Antibody mutations against a bacterial PqqD family protein

The target is a PqqD family protein from bacteria.

Target sequence: MENKRNPMRKQDLVWREVDGEVVILTSDNKLMHVLNDVGSRIWTLLDGEHDLAAIAAIISTEYGEAEDTIKKDLVEHLEKLRQLNLLEE

Starting antibody Fv, with VH and VL each numbered sequentially: VH: EVQLVESGGGLVQPGGSLRLSCAASGFTYSSFRLHWVRQAPGKGLEWVASIRSYSGSAYYADSVKGRFTISADTSKNTAYLQMNSLRAEDTAVYYCAREPNSGFPEAFLYWGQGTLVTVSS VL: DIQMTQSPSSLSASVGDRVTITCRASQSVDDFLAWYQQKPGKAPKLLIYSATSLQSGVPSRFSGSRSGTDFTLTISSLQPEDFATYYCQQYIILPPYTFGQGTKVEIK

The two are predicted to dock like this:
């Protein structure tokens, strides 16, 4: 709950949807990242206005899976986004 | 664990039709990308078709365009390949494949064991 | 369509040898390049994704590298179970997702 910071995608990234999936470009336009359906939905929720529990609840409702399963997946997904430098500190 | 099981292969004459199925289990989310890849006897892998269940978009190799139709039934976690106007060169083992169930599509991690399609007179 | 040119088409090697297989894309595929191993009668097995990332459970003797549109799979010390056919595949953004022709690694 209290994670003192709500996760937020880096503001200087270029990204767009291509056939239902988010494609993220770095500022040097040399690296691309693709997110599948659920990864793309999580990405749109990384706006600084949702904590981890709120994101998990939204995804659980939209995809019909238990919140505890979603929280586990979400933690792993956010860690990968951090490793790729796609999240604000 | 995750499994993909193909079915529907068999012997068919040129000009005939077959419908292949790929049943998936063990995936968290009902929306998916799914791919068909074939391998003719003694030959390499050839991508055939892909579908994104969440957009409905289907994609085909030029060699099968207009003859093959890929579709998905998300309620059954199953994809299909309808193959019409079959030719001898369509003879192959047909595999279905999917990416990991994570938020990143990271190449074809999961493969079925394949189903043989033989097109011969 | 992006063509993937794989070389060599076959090679003979002994246990313990360092083996290098190359794959060239006809245009940029960024890091969206995978390597697969296939043994006779079996489905392909993912070894490397994102050009250089080792799939979980794959031995560390396998590695991938990229220089522009040239990609390399290396087996640092060939083992008996590594005699198989290897394929590269590009999977950038939208299909077609094309494979290289394959490289058969045989016992010398």
């Amino acid at each position: 709950m209290e994670n003192k910071r709500n996760p937020m995608r880096k503001q200087d990234l270029v990204w767009r949807e291509v056939d239902g999936e988010v494609v993220i470009l770095t500022s040097d336009n040399k690296l691309m990242h693709v997110l599948n359906d659920v990864g793309s939905r999580i990405w749109t929720l990384l706006d600084g206005e949702h904590d981890l529990a709120a994101i998990a609840a939204i995804i659980s409702t939209e995809y019909g899976e238990a919140e505890d399963t979603i929280k586990k997946d979400l933690v792993e997904h956010l860690e990968k986004l951090r490793q790729l430098n796609l999240l604000e500190e | 664990e995750v499994q993909l099981v193909e079915s529907g292969g068999g012997l068919v004459q040129p000009g005939g039709s077959l419908r292949l199925s790929c049943a998936a289990s063990g995936f968290t989310y009902s929306s998916f990308r799914l791919h068909w890849v074939r391998q003719a006897p003694g030959k390499g892998l050839e991508w055939v078709a892909s579908i994104r269940s969440y957009s409905g978009s289907a994609y085909y190799a030029d060699s099968v365009k207009g003859r093959f139709t890929i579709s998905a039934d998300t309620s059954k976690n199953t994809a299909y390949l309808q193959m019409n106007s079959l030719r001898a060169e369509d003879t192959a083992v047909y595999y279905c494949a999917r990416e990991p169930n994570s938020g990143f599509p990271e190449a074809f991690l999961y493969w079925g064991q394949g189903t043989l399609v033989t097109v011969s007179s | 369509d992006i063509q993937m040119t794989q070389s060599p088409s076959s090679l003979s090697a002994s246990v313990g040898d360092r083996v290098t297989i190359t794959c060239r894309a006809s245009q940029s595929v960024d890091d969206f390049l995978a390597w697969y191993q296939q043994k006779p009668g079996k489905a392909p097995k993912l070894l490397i994704y994102s050009a250089t990332s080792l799939q979980s459970g794959v031995p560390s003797r396998f590695s991938g590298s990229r220089s522009g549109t040239d990609f390399t799979l290396t087996i640092s010390s060939l083992q008996p179970e590594d005699f198989a056919t290897y394929y590269c595949q590009q999977y950038i953004i939208l299909p077609p997702y094309t494979f290289g022709q394959g490289t058969k690694v045989e016992i010398k």

Every structure here is computed, and every effect comes from a model's assessment of the predicted interface rather than from a measurement.

What happens when VH R52→I is made in CDR-H2 of the starting design? The predicted effect is strongly negative. The arginine forms salt bridges with target D19 and E21 and hydrogen bonds to the backbone of V18 and D19. Isoleucine can do neither, which probably explains why the model finds no reliable binding arrangement. The starting design remains the current lead.

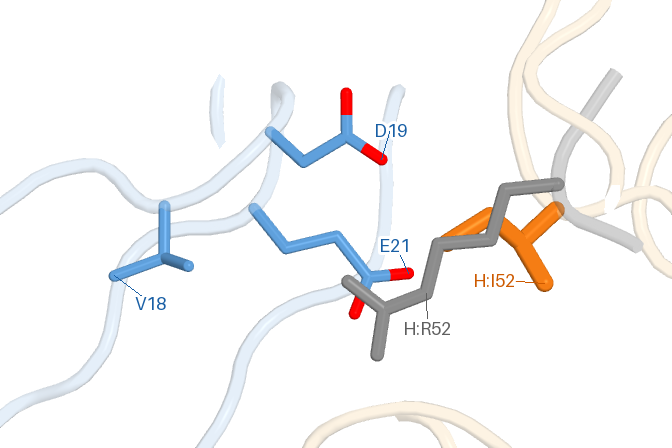
VH R52→I beside target V18, D19 and E21, with the old side chain in gray, the new one in orange and target residues in blue. These views use one predicted model apiece and draw its polar contacts as dashes; the text goes by what most predictions agree on, which may be fewer bonds.

How does VH R33→S, in CDR-H1, fare? It is predicted to weaken binding greatly. VH R33 pairs with target E21, whereas serine is short and uncharged, and the variant cannot be placed with confidence. This acidic part of the target seems to need both arginines, and the lead keeps them.

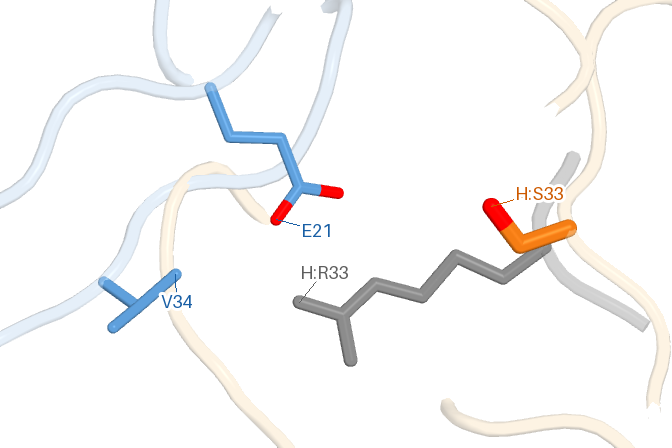
VH R33→S near target E21 and V34, with the variant laid onto the earlier design's pose.

What comes of combining VH F104→P, VL F32→Y and VL L94→V? The modelled interface deteriorates sharply, and the set is dropped. In CDR-H3, F104 lies against target L35 and the helix bearing H77, K80, L81 and L84. Proline keeps the leucines but loses H77 and K80. The VL tyrosine trades target M32 and V34 for L31 and H33, and the shorter valine loses hold of V18. Reduced nonpolar packing is a plausible cause, though no single mutation can be blamed.

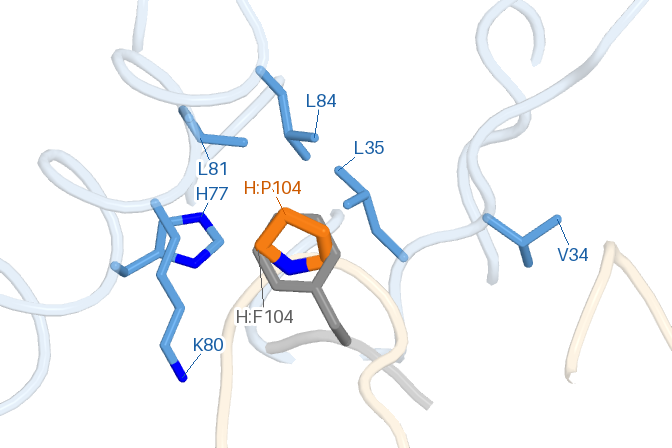
VH F104→P with target V34, L35, H77, K80, L81 and L84.

What about VH Y54→N, Y59→L and P100→H together? They are expected to reduce affinity severely, so the lead is unchanged. VH Y54 rests against target G20, E21 and D37 and hydrogen bonds to E21, VH Y59 hydrogen bonds to D19, and VH P100 only grazes N36. The variant has no dependable modelled arrangement. Losing both tyrosines may matter, but so might replacing a proline that could shape CDR-H3.

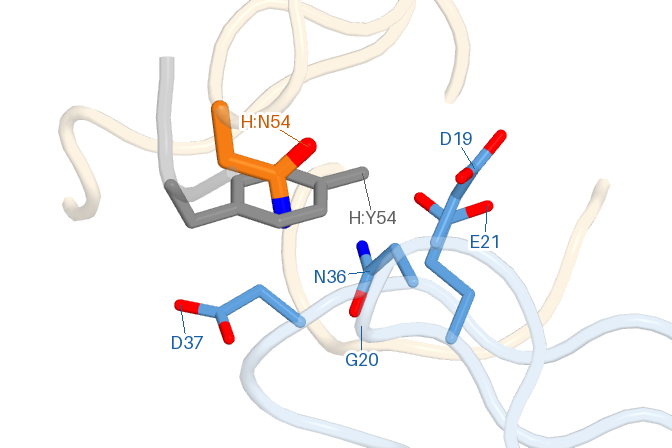
VH Y54→N with target D19, G20, E21, N36 and D37.

What does VL D30→Y do in CDR-L1? It is predicted to strengthen binding. The aspartate touches target M32 and hydrogen bonds to its backbone. Tyrosine gives up that bond but spreads across L25, K30, L31 and M32, while VL F32 gains contact with H33. A broad ring probably suits this largely nonpolar patch better than a small charged group. This variant becomes the current lead.

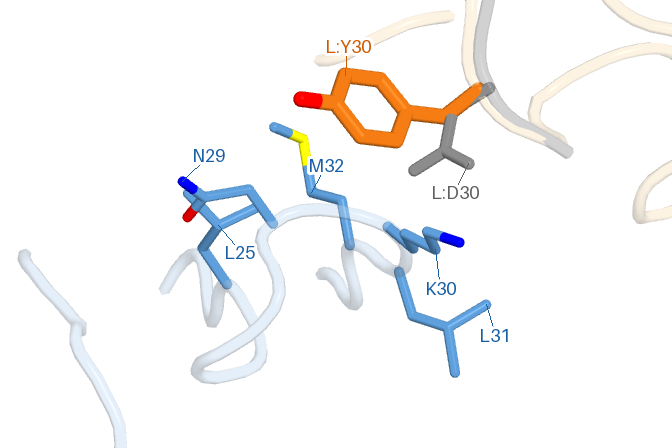
VL D30→Y with target L25, N29, K30, L31 and M32.

How does that lead respond to VH S30→R, VH G103→F and VL V29→I? The modelled interface improves, and all three are carried forward. Like the glycine, VH F103 makes a backbone hydrogen bond with target N36, but it adds a ring among the helical residues V38, G39, I42, D73 and H77. VH R30 brushes target E62, Y63 and G64, where serine had no lasting contact, and VL position 29 has none before or after. Filling the space between the helices is an attractive explanation, although this step does not isolate it.

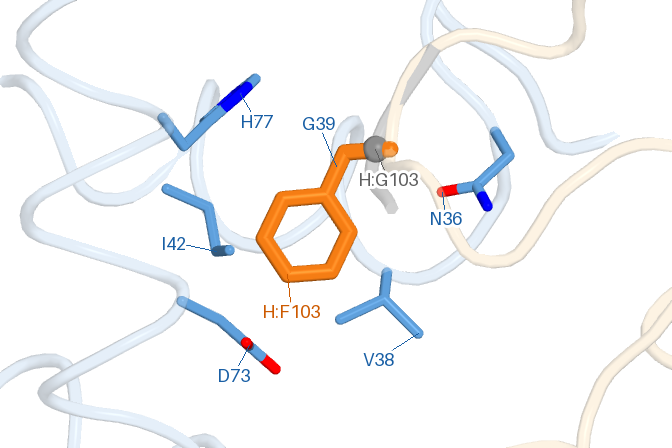
VH G103→F with target N36, V38, G39, I42, D73 and H77.

Where do VH R33→W, VH F103→H and VL L94→Y take the design? They are expected to hurt badly and are not kept. The set removes a salt bridge to target E21, puts a more polar ring at the position between the helices, and enlarges the side chain beside target V18. No convincing complex emerges. Given the earlier serine result, losing VH R33 could be enough on its own.

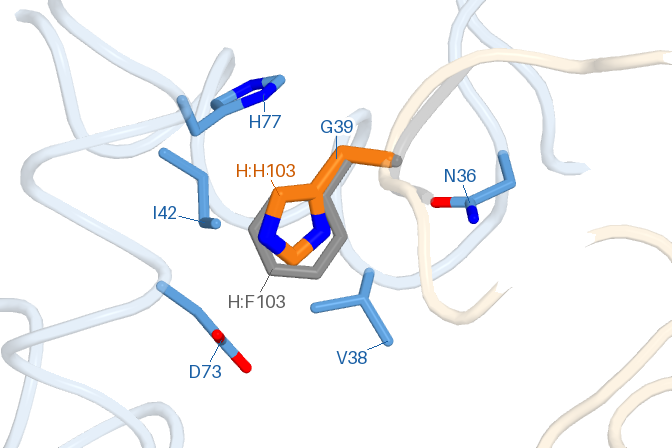
VH F103→H with target N36, V38, G39, I42, D73 and H77.

What follows from VH R30→N, VH R52→Y and VL F32→V? The predicted effect is heavily negative, and the lead stands. VH Y52 still touches target E21 but has none of the arginine's salt bridges or hydrogen bonds. VL V32 retains target M32 and loses V34, and VH N30 makes no stable contact. The result agrees with a need for positive charge at VH 52, though the other mutations may contribute.

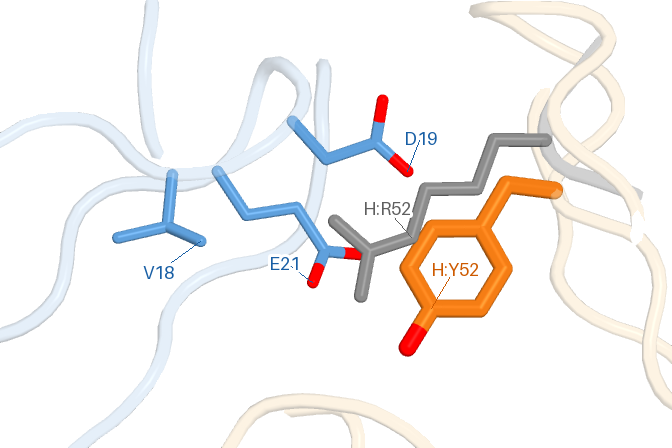
VH R52→Y with target V18, D19 and E21.

What is the effect of VL I93→F alone, in CDR-L3? It is expected to reduce affinity, so isoleucine stays. In the current lead, isoleucine meets target V18, V23 and M32 on the strands. Phenylalanine reaches these and V34 too, while across the interface VH Y29 loses a backbone hydrogen bond to target E65. The ring may shift the antibody's seating; in any case, touching more residues does not guarantee a better fit.

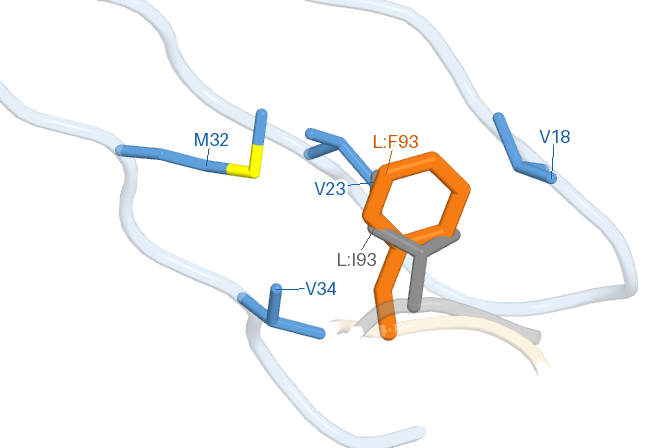
VL I93→F with target V18, V23, M32 and V34.

How do VH R30→N, VH R33→H and VL I93→M perform as a group? They are predicted to weaken binding considerably and are set aside. VH H33 makes no salt bridge with target E21 and merely skims N36 and D37, while the unchanged VH R52 loses its salt bridge to D19. VL M93 exchanges target M32 for V34, and VH N30 has no firm contact. Disrupted charge pairing is the likeliest cause, since each replacement of VH R33 so far accompanies a large predicted loss.

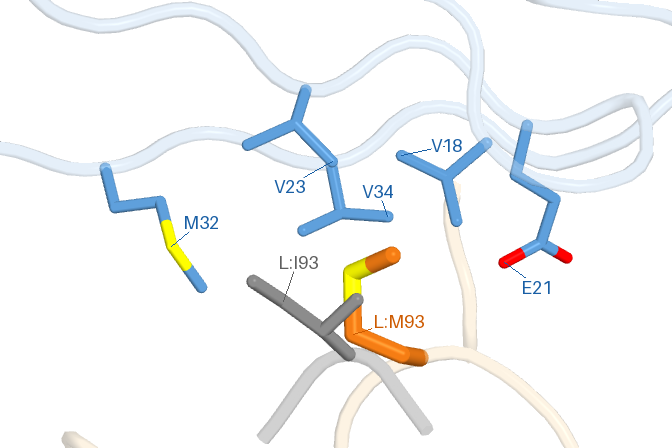
VL I93→M with target V18, E21, V23, M32 and V34.

What happens with VH Y59→Q, VH F104→Y and VL I93→Y? The modelled interface deteriorates markedly, leaving the lead as it is. Glutamine preserves the hydrogen bond to target D19. VH Y104 gains hydrogen bonds to target H77 and, through its backbone, N36, but loses L84. VL Y93 keeps only target V23, letting go of V18 and M32. The new polar contacts apparently fail to offset the lost hydrophobic ones, although the mutations cannot be judged separately.

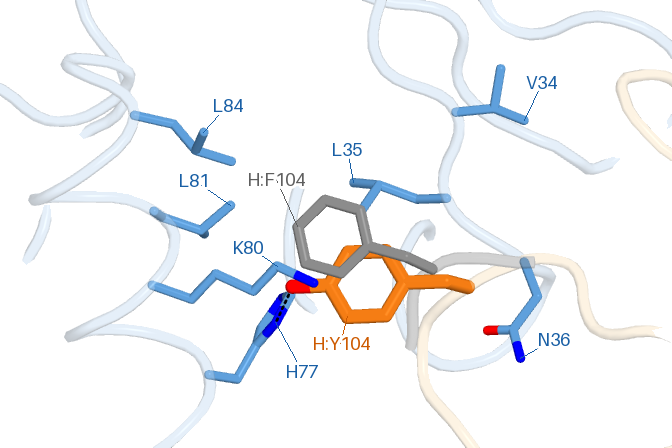
VH F104→Y with target V34, L35, N36, H77, K80, L81 and L84.

And if VH R33→G, VH R52→Y and VL I93→V are made at once? A large reduction in affinity is expected, and none is retained. Both arginines facing target D19 and E21 disappear, and the side chain against V18, V23 and M32 shrinks. The model cannot settle on a complex, as with the single arginine replacements, so the valine's own effect is unknown.

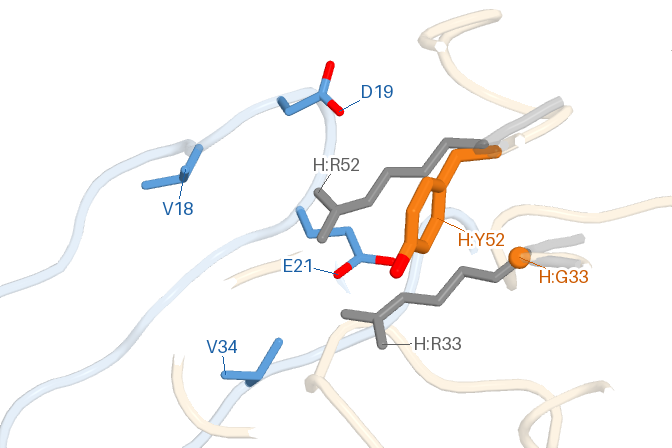
VH R52→Y and R33→G near target V18, D19, E21 and V34, with the variant laid onto the earlier design's pose.

What does VL L94→I do in CDR-L3? The predicted effect is essentially neutral. Both side chains rest against target V18, and their similar size and nonpolar character presumably make them interchangeable here. The current lead keeps leucine.

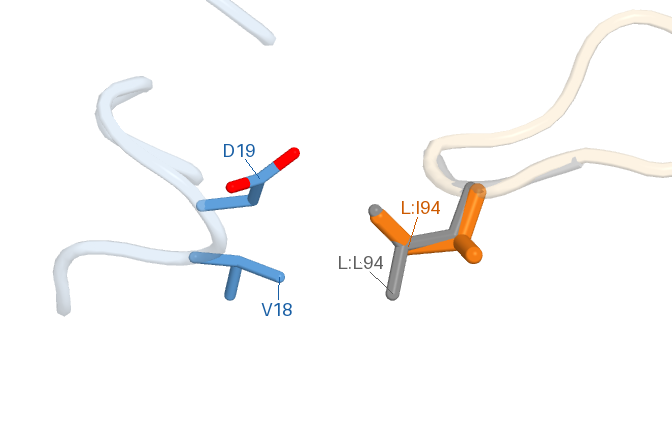
VL L94→I with target V18 and D19.

How does the set VH Y29→L, VH S31→T and VL F32→Y turn out? It is expected to hurt substantially and is discarded. In CDR-H1, Y29 contacts target V38 and E65 and hydrogen bonds to E65 and D73, while leucine holds none of these. VH T31 loses the serine's hydrogen bond to target D37, and VH R52 loses its salt bridge to D19. VL Y32 keeps target M32 and V34 and adds hydrogen bonds to their backbone, which suggests, without proving, that the damage lies on the VH side.

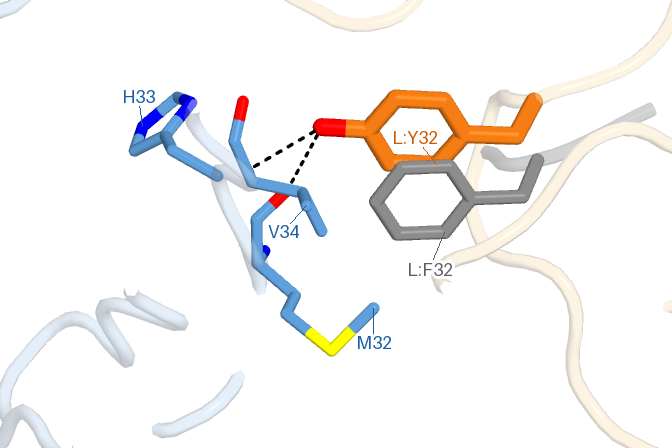
VL F32→Y with target M32, H33 and V34.

What about VL L94→F on its own? The predicted effect is negative, so leucine stays again. Phenylalanine touches target V18 just as leucine does, and the contacts do not explain the difference. Taken with the isoleucine result, it hints that a medium aliphatic side chain fits better than a ring.

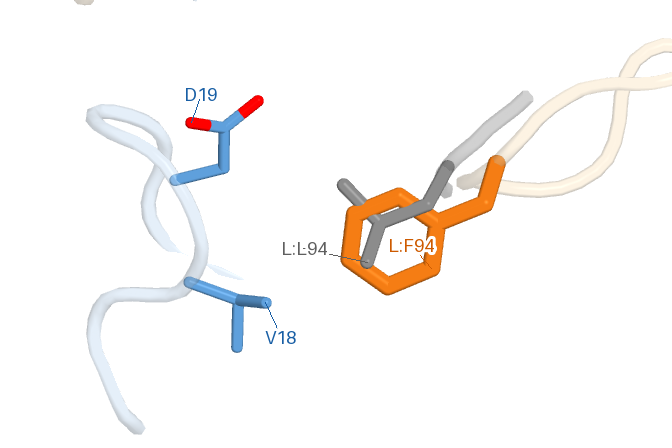
VL L94→F with target V18 and D19.

What does VH P105→R bring to CDR-H3? It is expected to enhance affinity, and the variant becomes the current lead. Proline lies against target V34, L35 and N36. Arginine stays on V34, makes a backbone hydrogen bond with it, and reaches E21 for a salt bridge. Both charge and backbone may help, since proline has no amide hydrogen to donate. The surroundings also adjust: VH R52 gains a salt bridge to target D37, while VH S31 loses its hydrogen bond to that residue.

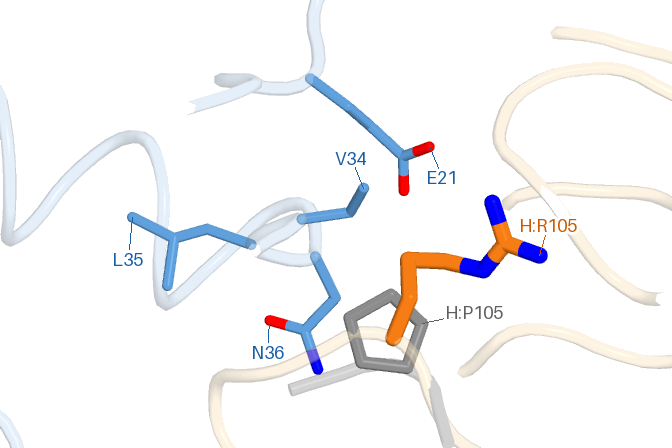
VH P105→R with target E21, V34, L35 and N36.

How does VH R30→N fare by itself in CDR-H1? Predicted binding is about the same, and the lead keeps arginine. VH R30 hydrogen bonds with target G64 and E65, whereas asparagine only grazes E65. New contacts may compensate, as VH Y54 hydrogen bonds to target E65 and VH R52 regains a salt bridge with E21. In this setting, the arginine appears dispensable.

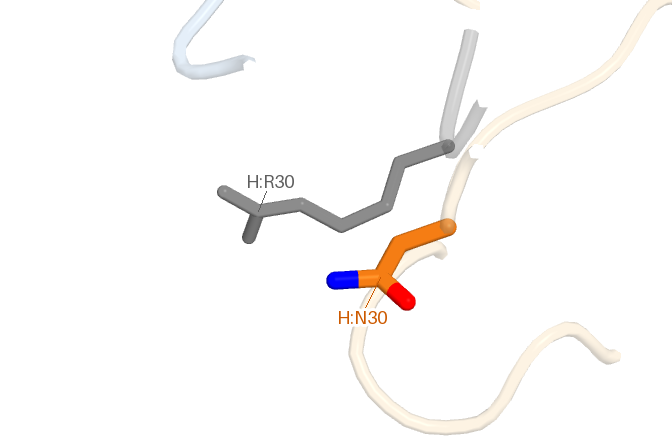
VH R30→N, with the old binder laid onto the new pose and no target residue close enough to be drawn.

The best design overall carries VH S30→R, G103→F and P105→R with VL V29→I and D30→Y. Its interface is modelled with confidence, and it is predicted to bind far more strongly than the starting design.

Final sequence: VH: EVQLVESGGGLVQPGGSLRLSCAASGFTYRSFRLHWVRQAPGKGLEWVASIRSYSGSAYYADSVKGRFTISADTSKNTAYLQMNSLRAEDTAVYYCAREPNSFFREAFLYWGQGTLVTVSS VL: DIQMTQSPSSLSASVGDRVTITCRASQSIYDFLAWYQQKPGKAPKLLIYSATSLQSGVPSRFSGSRSGTDFTLTISSLQPEDFATYYCQQYIILPPYTFGQGTKVEIK

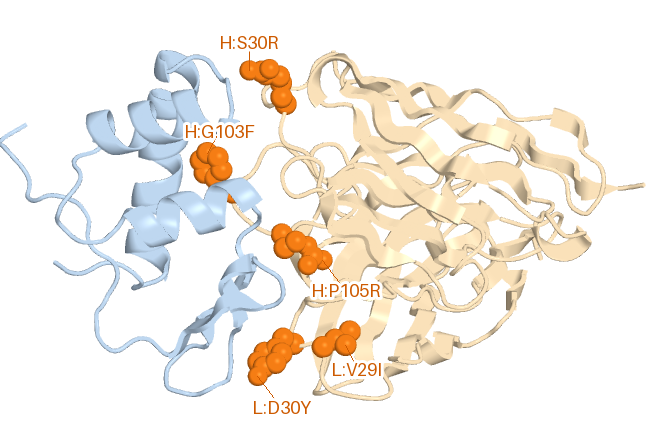
The whole final complex, with the target in pale blue, the binder in pale orange and side chains that differ from the start as orange spheres.

For this target, the predictions favor positive charge facing its acidic D19, E21 and D37, supplied by arginines at VH 33, 52 and 105. They favor phenylalanines at VH 103 and 104 against the helices, with backbone hydrogen bonds from CDR-H3 to target V34 and N36, though the evidence for those rings comes from combined mutations. The same caution applies to the tyrosines at VH 29, 54 and 59.

Along the target's strands, the predictions favor tyrosine at VL 30 over L25 and M32, isoleucine at VL 93, and leucine or isoleucine at VL 94 beside V18, with VL F32 covering M32 and V34. VH 30 appears more tolerant. The changes to avoid are replacing VH R33 or R52, putting aromatic rings at VL 93 or 94 and, less certainly, giving up nonpolar packing around VH 104.